Reshaping a nanobody against a phage tail assembly protein

The starting design is a nanobody (VHH) of 123 residues, modelled against a largely helical surface of a phage tail assembly protein from Leifsonia, possibly a single domain of it. All structures and binding effects here come from computation, not experiment.

Target: MAEIDITPAEKREPLIINYGEMRVGPLPGSAPSELLTIIDSIPKPKVMAGKQKESYENLVASATGSFLYDRVIPADQKALLDLDDIRLILPAWMKYVKLGES

Starting nanobody: QVQLQESGGGLVQAGGSLRLSCTASGRTSSILLDGWFRQAPGKDREFVAAITRKLGETDNAGSVKGRFTISRDNAKNTVYLQMNSLKPEDTAVYYCAALFADRSRPPYVDIYWGQGTQVTVSS

Predicted complex (target, then binder):
């Protein structure tokens, strides 16, 4: 019988974003596996440069923003936030969880 | 768990217009984003346009920006692709896609595809 040890991955603390007078969150400190699976399902262009790269990155950002709004942001906070708010919040969360860095 | 039905493809002259439709059924409340992709002969499937379900954010690939417009009719659960100023290079099979995520039961994450509709742009 063979056994191995695997050390669990460390997770960053949940994030609170101060957005004007509103405290948005807590948001996950690491990219949820569901979100990573969503991103992996999006077809990548063969040439990751120029306008094709920009279009792909915008699509990933839109999918990530839709996930953030619909599945991550607490229900009572959703009613207070619109698309313009999500466009400002999303880059901060993506950077914190290290999405969109190559 | 989601079924997608495209319509509206056909043959059109360069400079012409078409409107594609995609109607979703099934567990549609779990869709995060609807989109259109296309695949020309001998090429990989490429992104065309997308719209997010709750907030209605739209995106277009650079190659179709200013010519194609994605929109949605929530009452009909239908997404549209208005294609204007069509070029022979737009000739492809166009696929409707739905990005699905539902934590409550399997499948938790998937992407659903329609069967595709042919668009042919003659010179």
């Amino acid at each position: 019988m063979a056994e191995i040890d695997i050390t669990p991955a460390e997770k960053r603390e949940p994030l609170i974003i101060n957005y004007g007078e509103m405290r948005v969150g807590p948001l996950p400190g690491s990219a949820p596996s569901e979100l990573l699976t969503i991103i992996d399902s999006i077809p990548k262009p063969k040439v990751m440069a120029g306008k094709q790269k920009e279009s792909y990155e915008n699509l990933v950002a839109s999918a990530t923003g839709s996930f953030l709004y619909d599945r991550v942001i607490p229900a009572d906070q959703k009613a207070l936030l619109d698309l313009d708010d999500i466009r400002l919040i999303l880059p901060a969360w993506m950077k914190y969880v290290k999405l969109g860095e190559s | 768990q989601v079924q997608l039905q495209e319509s509206g493809g056909g043959l059109v002259q360069a400079g012409g217009s078409l409107r594609l439709s995609c109607t979703a059924s099934g567990r549609t409340s779990s869709i995060l984003l609807d989109g259109w992709f296309r695949q020309a002969p001998g090429k990989d499937r490429e992104f065309v346009a997308a719209i997010t379900r709750k907030l209605g954010e739209t995106d277009n690939a650079g190659s179709v920006k200013g010519r194609f417009t994605i929109s949605r009719d929530n009452a009909k659960n239908t997404v549209y692709l208005q294609m204007n100023s069509l070029k022979p290079e737009d000739t492809a099979v166009y696929y409707c896609a739905a990005l699905f995520a539902d934590r409550s039961r399997p499948p938790y994450v998937d992407i659903y595809w329609g069967q595709g509709t042919q668009v042919t742009v003659s010179s």

Numbering runs sequentially along each chain, without an antibody scheme. In the nanobody's CDR1, L32 and L33 lie along the target helix spanning L59 to R71. CDR2 reaches target Y69, L83, I86 and R87, while CDR3 covers target E34, T37 and I38. The framework meets target P43, K46 and L59.

Every swap is in the nanobody. Each mutant is built on and compared with the template, the best design so far, and replaces it only if predicted to bind better.

1. What does R105→I do in CDR3? Prediction: binding is stronger, and this mutant becomes the template. Neither side chain makes steady contact with the target, although nanobody L55 gains a contact with target D82. The effect may be indirect, and the contacts do not readily explain it.

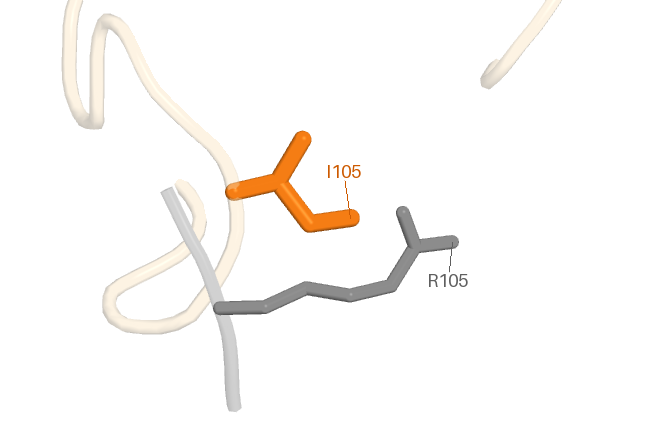
R105→I, with no target residue near enough to draw; close-ups show old side chains in gray, new ones in orange and target residues in blue. Dashes in these pictures mark polar contacts in a single prediction; the text goes by what most predictions agree on, which may be fewer bonds.

2. How does S104→D/P107→G/I111→M fare in CDR3? Prediction: the calculation favors it, so all three swaps are kept. Position 104 stays off the interface, G107 grazes target E34, and position 111 shifts from target S41 to I42. Nanobody R103 moves from target E34 to a salt bridge with D70, beside the like-charged R71. Replacing proline with glycine may let the loop rearrange, but no swap can be credited alone.

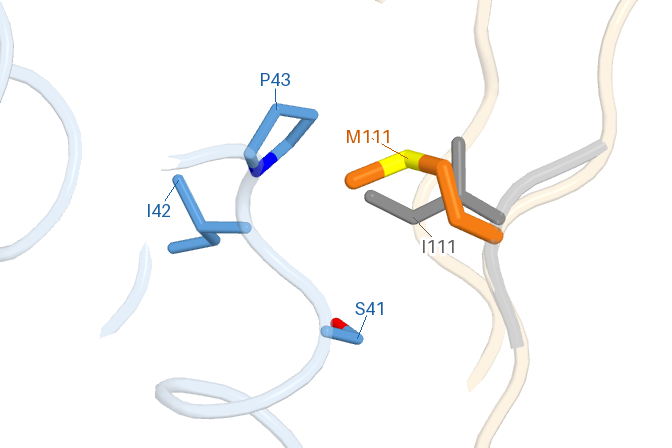
I111→M with target S41, I42 and P43.

3. What follows from D34→T/F100→S/A101→V? Prediction: binding is about the same, and the template stays. Positions 34 and 100 have no lasting target contacts before or after. Valine at 101 keeps alanine's contact with target I38 and its backbone hydrogen bond to R71, and adds side-chain contacts with E34, F67 and R71. More contact does not guarantee a net gain.

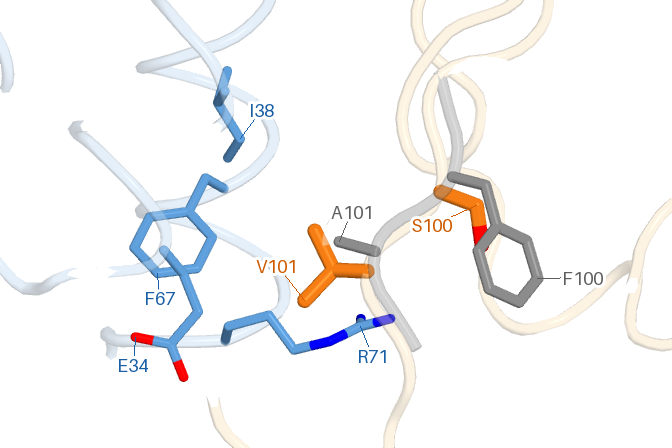
A101→V and F100→S with target E34, I38, F67 and R71.

4. What about S30→Q/E57→P/G107→N, one swap in each CDR? Prediction: it is expected to hurt. N107 adds hydrogen bonds to target S33, T37 and the E34 backbone. However, Q30 loses the backbone hydrogen bond to target R71, and P57 gives up both the contact with target L83 and the salt bridge to R87, leaving a backbone hydrogen bond there. These losses plausibly outweigh the new bonds.

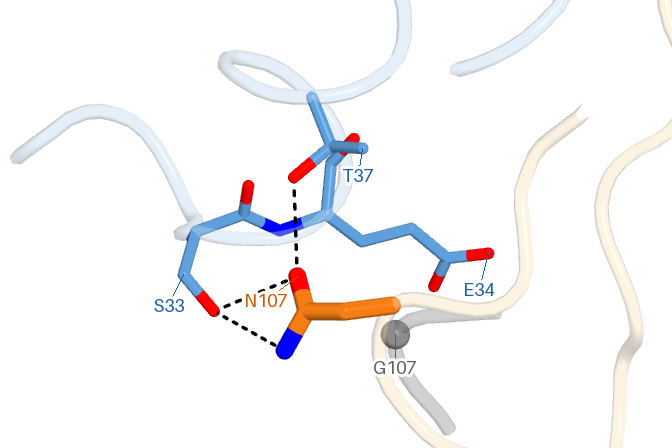
G107→N with target S33, E34 and T37.

5. What does S30→D do in CDR1? Prediction: binding is essentially unchanged. Both residues hydrogen-bond to target R71 through the backbone, which may be why the side chain matters little here. The new negative charge forms no salt bridge with that arginine.

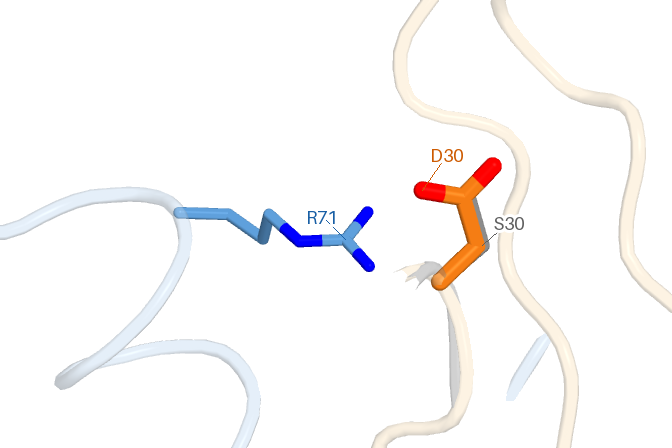
S30→D with target R71.

6. How does L32→W/L55→I fare in CDR1 and CDR2? Prediction: it strongly destabilizes the complex, which can no longer be modelled reliably. L32 sat among target S66, F67, D70 and R71, and L55 against target Y69, D82, L83 and I86. Tryptophan may be too large for the first site, or isoleucine the wrong shape for the second.

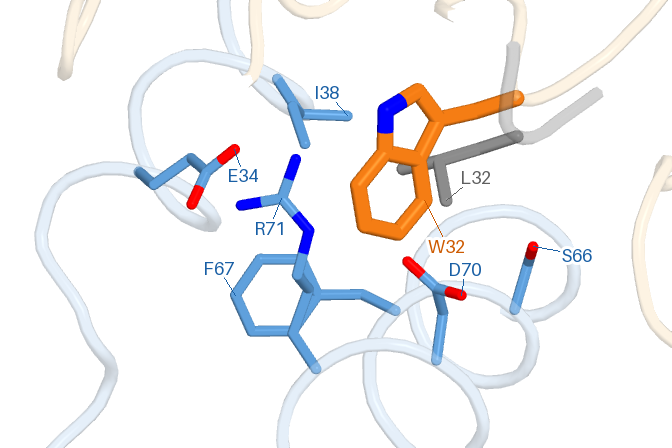
L32→W with target E34, I38, S66, F67, D70 and R71.

7. What follows from L55→F/L99→V/A101→S? Prediction: binding is much weaker. F55 loses target I86, the shorter V99 still reaches target I38, and S101 trades its I38 contact for hydrogen bonds to target E34 and R71. Nanobody S30 and L32 also lose their backbone hydrogen bonds. Thinning the nonpolar cover over target I38 is one possible cause.

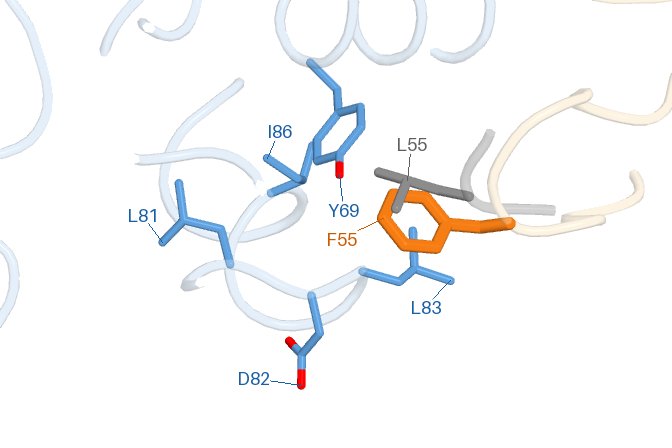
L55→F with target Y69, L81, D82, L83 and I86.

8. And L55→F/A101→V/D102→S? Prediction: there is little net change. F55 again loses target I86, while V101 reaches target F67 and S102 gains a backbone hydrogen bond to target R71. Both CDR1 backbone bonds vanish here too. Phenylalanine can therefore be accommodated at 55, which suggests that L99→V or A101→S contributed to the previous drop.

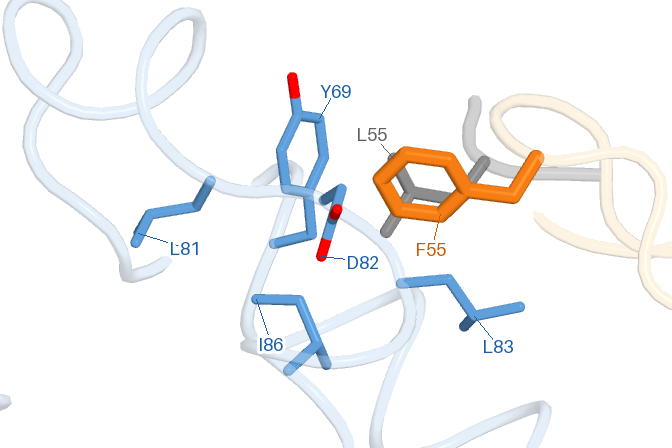
L55→F with target Y69, L81, D82, L83 and I86.

9. What does L99→D do in CDR3? Prediction: the calculation strongly disfavors it and finds no dependable binding arrangement. Leucine rested against target I38. Aspartate would put a charge on that hydrophobic surface, shedding water without an obvious partner to compensate. This lone swap marks 99 as a sensitive position.

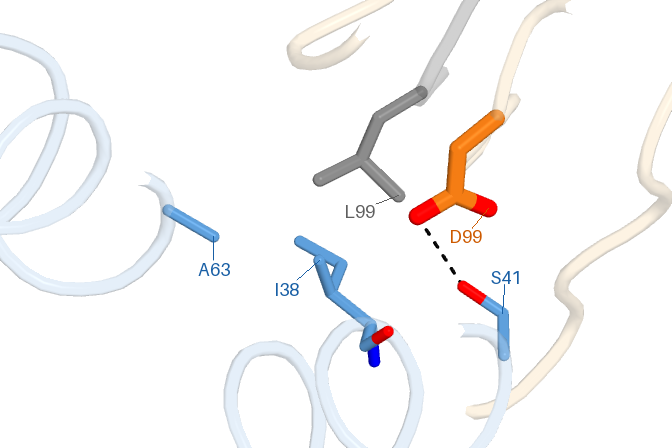
L99→D with target I38, S41 and A63.

10. How does D34→T/A101→V fare? Prediction: it stabilizes the complex and becomes the template. T34 remains off the interface, while V101 adds target E34 and F67 to alanine's contacts, plausibly filling spare room. Nanobody L99 now reaches target A63, and nanobody E57 hydrogen-bonds to target S62. The two swaps share the credit. Mutant 3 differs only by F100→S, so that swap appears to cancel the gain, perhaps by removing support for the loop.

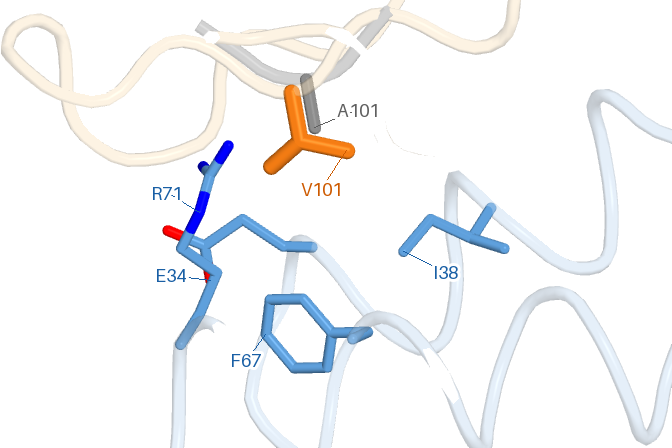
A101→V with target E34, I38, F67 and R71.

11. What about T52→L/R103→L, in CDR2 and CDR3? Prediction: it binds far worse, with no trustworthy model of the complex. The small T52 lay against target S62 and S66, where leucine may not fit. Leucine at 103 also cannot replace arginine's salt bridge to target D70. Either change could be responsible.

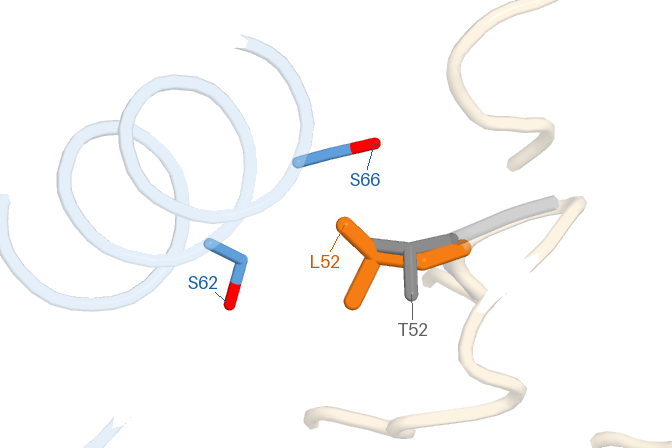
T52→L with target S62 and S66.

12. What follows from S30→D/T52→S/V101→I? Prediction: binding is weaker. D30 drifts from the target, and S52 loses target S62 and only brushes S66. I101 touches target E34, F67 and R71 but loses I38 and the backbone hydrogen bond. Since S30→D was neutral on an earlier template, the likelier causes are one carbon too few at 52 or one too many at 101.

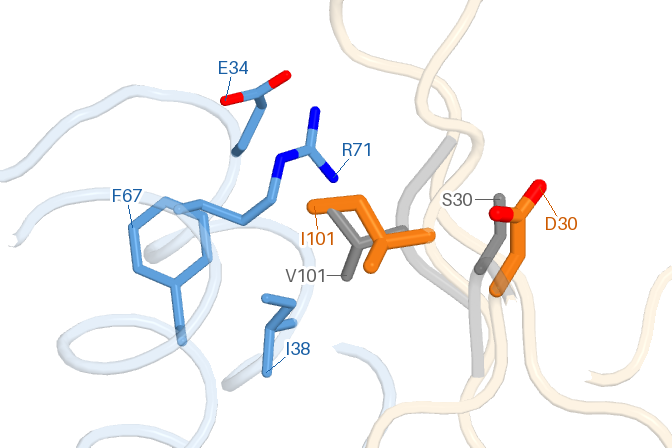
V101→I and S30→D with target E34, I38, F67 and R71.

13. How does L33→D/D59→E fare in CDR1 and CDR2? Prediction: it is expected to hurt badly, and the nanobody's placement becomes uncertain. L33 covered target L59, S62 and A63, a largely nonpolar patch ill suited to a charge. That seems the likelier problem, although lengthening nanobody D59 could disturb its contact with target N58 and hydrogen bond to S62.

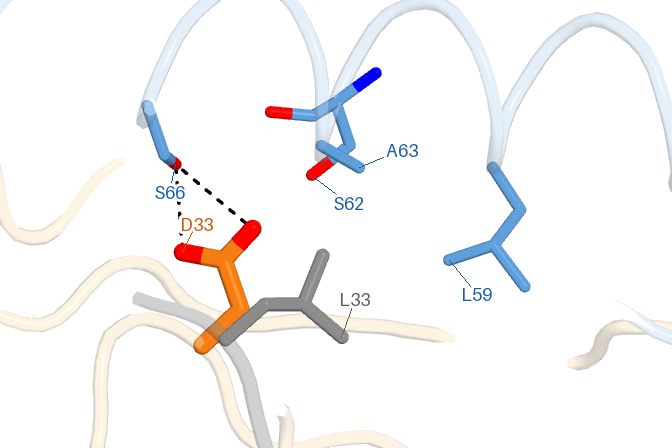
L33→D with target L59, S62, A63 and S66.

14. What does L99→F/R103→F do in CDR3? Prediction: the complex is greatly destabilized. F99 keeps target I38 but exchanges A63 for I42, and F103 merely skims target D70, without a salt bridge. Nanobody S30 and E57 lose hydrogen bonds as well. The rings may push the loops out of position, though their separate effects are unknown.

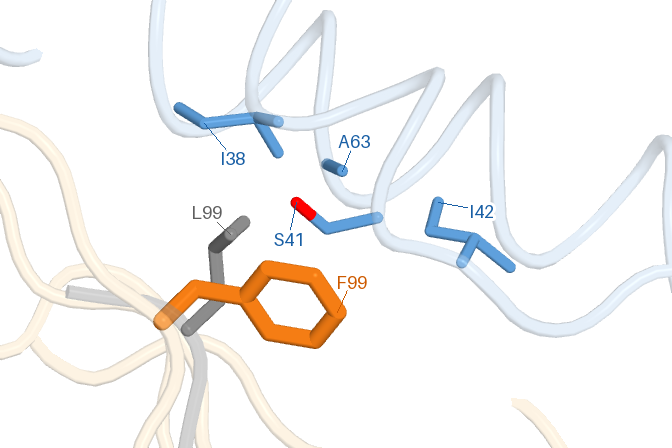
L99→F with target I38, S41, I42 and A63.

15. What about L99→P/R103→K/V109→Y, all in CDR3? Prediction: binding is far weaker, and no convincing complex emerges. Lysine preserves the charge at 103, but proline constrains the backbone where L99 met target I38 and A63. Tyrosine adds considerable bulk where V109 met target E34, T37 and I38. Both could spoil the fit around target I38.

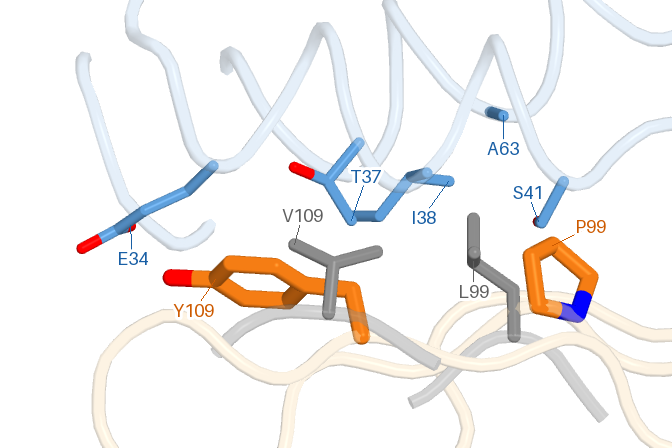
V109→Y and L99→P with target E34, T37, I38, S41 and A63.

16. How does T52→Y/E57→N fare in CDR2? Prediction: it is heavily disfavored by the calculation. Y52 adds target A63 and a hydrogen bond to the target L59 backbone, but nanobody L33 loses target L59 and S62, suggesting that the ring displaces its neighbor. The neutral N57 keeps target L83 while losing the S62 hydrogen bond and R87 salt bridge.

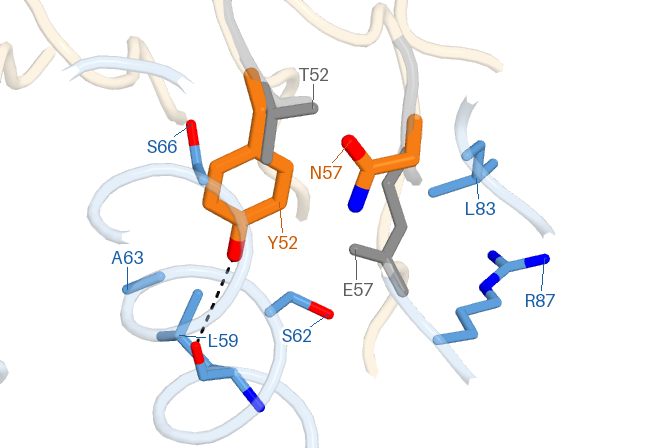
T52→Y and E57→N with target L59, S62, A63, S66, L83 and R87.

17. What follows from L32→S/R103→N? Prediction: it binds much worse. S32 hydrogen-bonds to target S66 but lacks leucine's snug fit against S66, F67 and D70. N103 loses the target D70 salt bridge and scarcely reaches R71. Both shorter side chains withdraw from the same part of the helix, probably leaving it poorly covered.

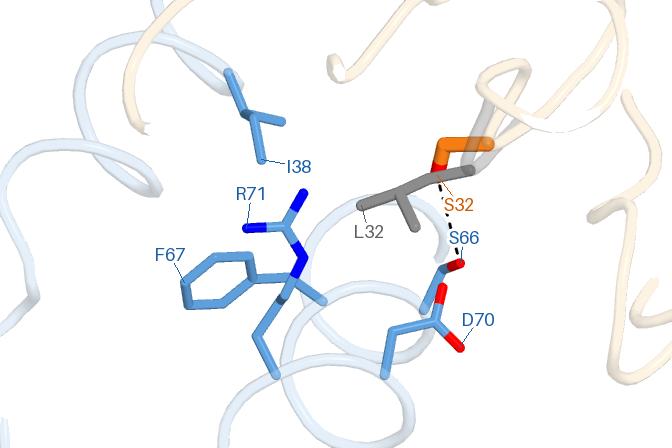
L32→S with target I38, S66, F67, D70 and R71.

18. What does E57→A/V101→N/M111→E do? Prediction: it is expected to hurt severely, and the binding geometry is left unresolved. Alanine cannot make glutamate's bonds to target S62 and R87. Asparagine brings a polar group to valine's site by target I38 and F67, and glutamate adds charge where methionine lightly met target S41, I42 and P43. Any of these could contribute.

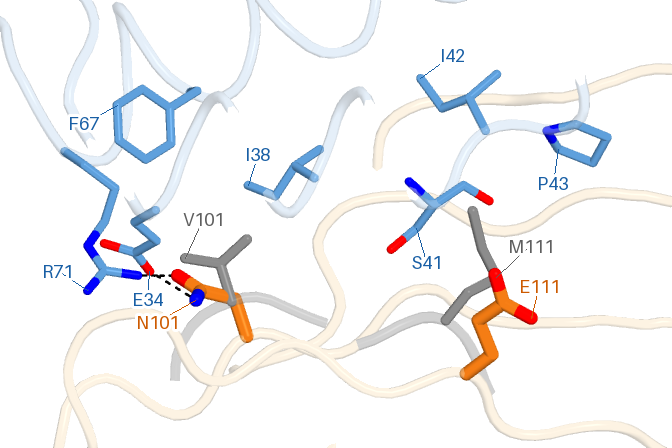
V101→N and M111→E with target E34, I38, S41, I42, P43, F67 and R71.

19. How does K54→S/I105→R/Y108→N fare? Prediction: binding is about level, so the template stands. S54 keeps target Y69 and replaces lysine's contact with D70 by a hydrogen bond. Positions 105 and 108 stay clear of the target. Nanobody R103 loses its salt bridge to target D70, so that bridge seems dispensable here. Reversing the first swap has no evident cost in this combination.

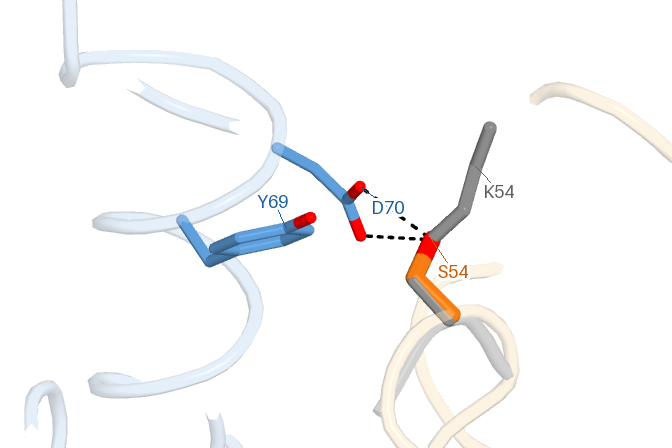
K54→S with target Y69 and D70.

The best design overall is mutant 10, carrying D34→T/A101→V/S104→D/R105→I/P107→G/I111→M. It is predicted to bind far better than the starting nanobody, and its interface is modelled with confidence.

Final nanobody: QVQLQESGGGLVQAGGSLRLSCTASGRTSSILLTGWFRQAPGKDREFVAAITRKLGETDNAGSVKGRFTISRDNAKNTVYLQMNSLKPEDTAVYYCAALFVDRDIPGYVDMYWGQGTQVTVSS

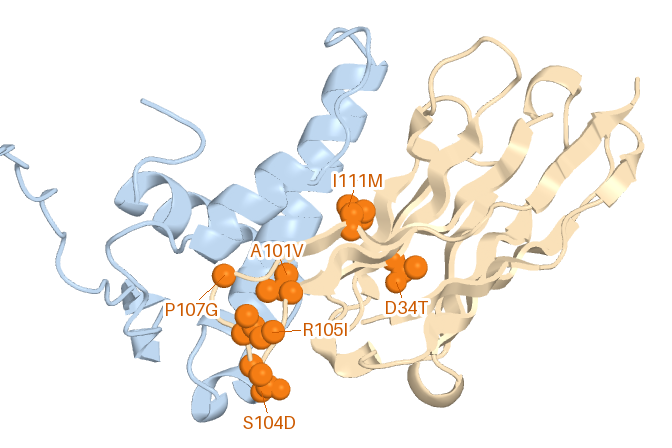
The final complex, with the target pale blue, the nanobody pale orange and side chains that differ from the start as orange spheres.

For this target, the predictions favor moderately sized hydrophobic side chains over the patch formed by its I38, L59, A63 and F67. The nanobody supplies leucines at 32, 33 and 99 and valines at 101 and 109. Nanobody position 52 appears to suit a compact threonine against target S62 and S66, while 55 offers a hydrophobic side chain to target Y69 and L83. Framework F37, F47 and W113 extend the cover to target P43 and L59.

Around this core, the favored design pairs nanobody E57 with target R87, D44 with target K46, and R103 with target D70. Every mutant replacing E57 or R103 is predicted to bind worse, though always alongside other swaps. Nanobody positions 30 and 54 look more tolerant.

The predictions argue most directly against aspartate at nanobody position 99. From combined swaps, they also caution against charged or polar residues at 32, 33 and 101, large rings at 32, 52, 99 and 109, and replacing F100 with serine. Extra hydrogen bonds do not appear to make up for a disturbed hydrophobic fit.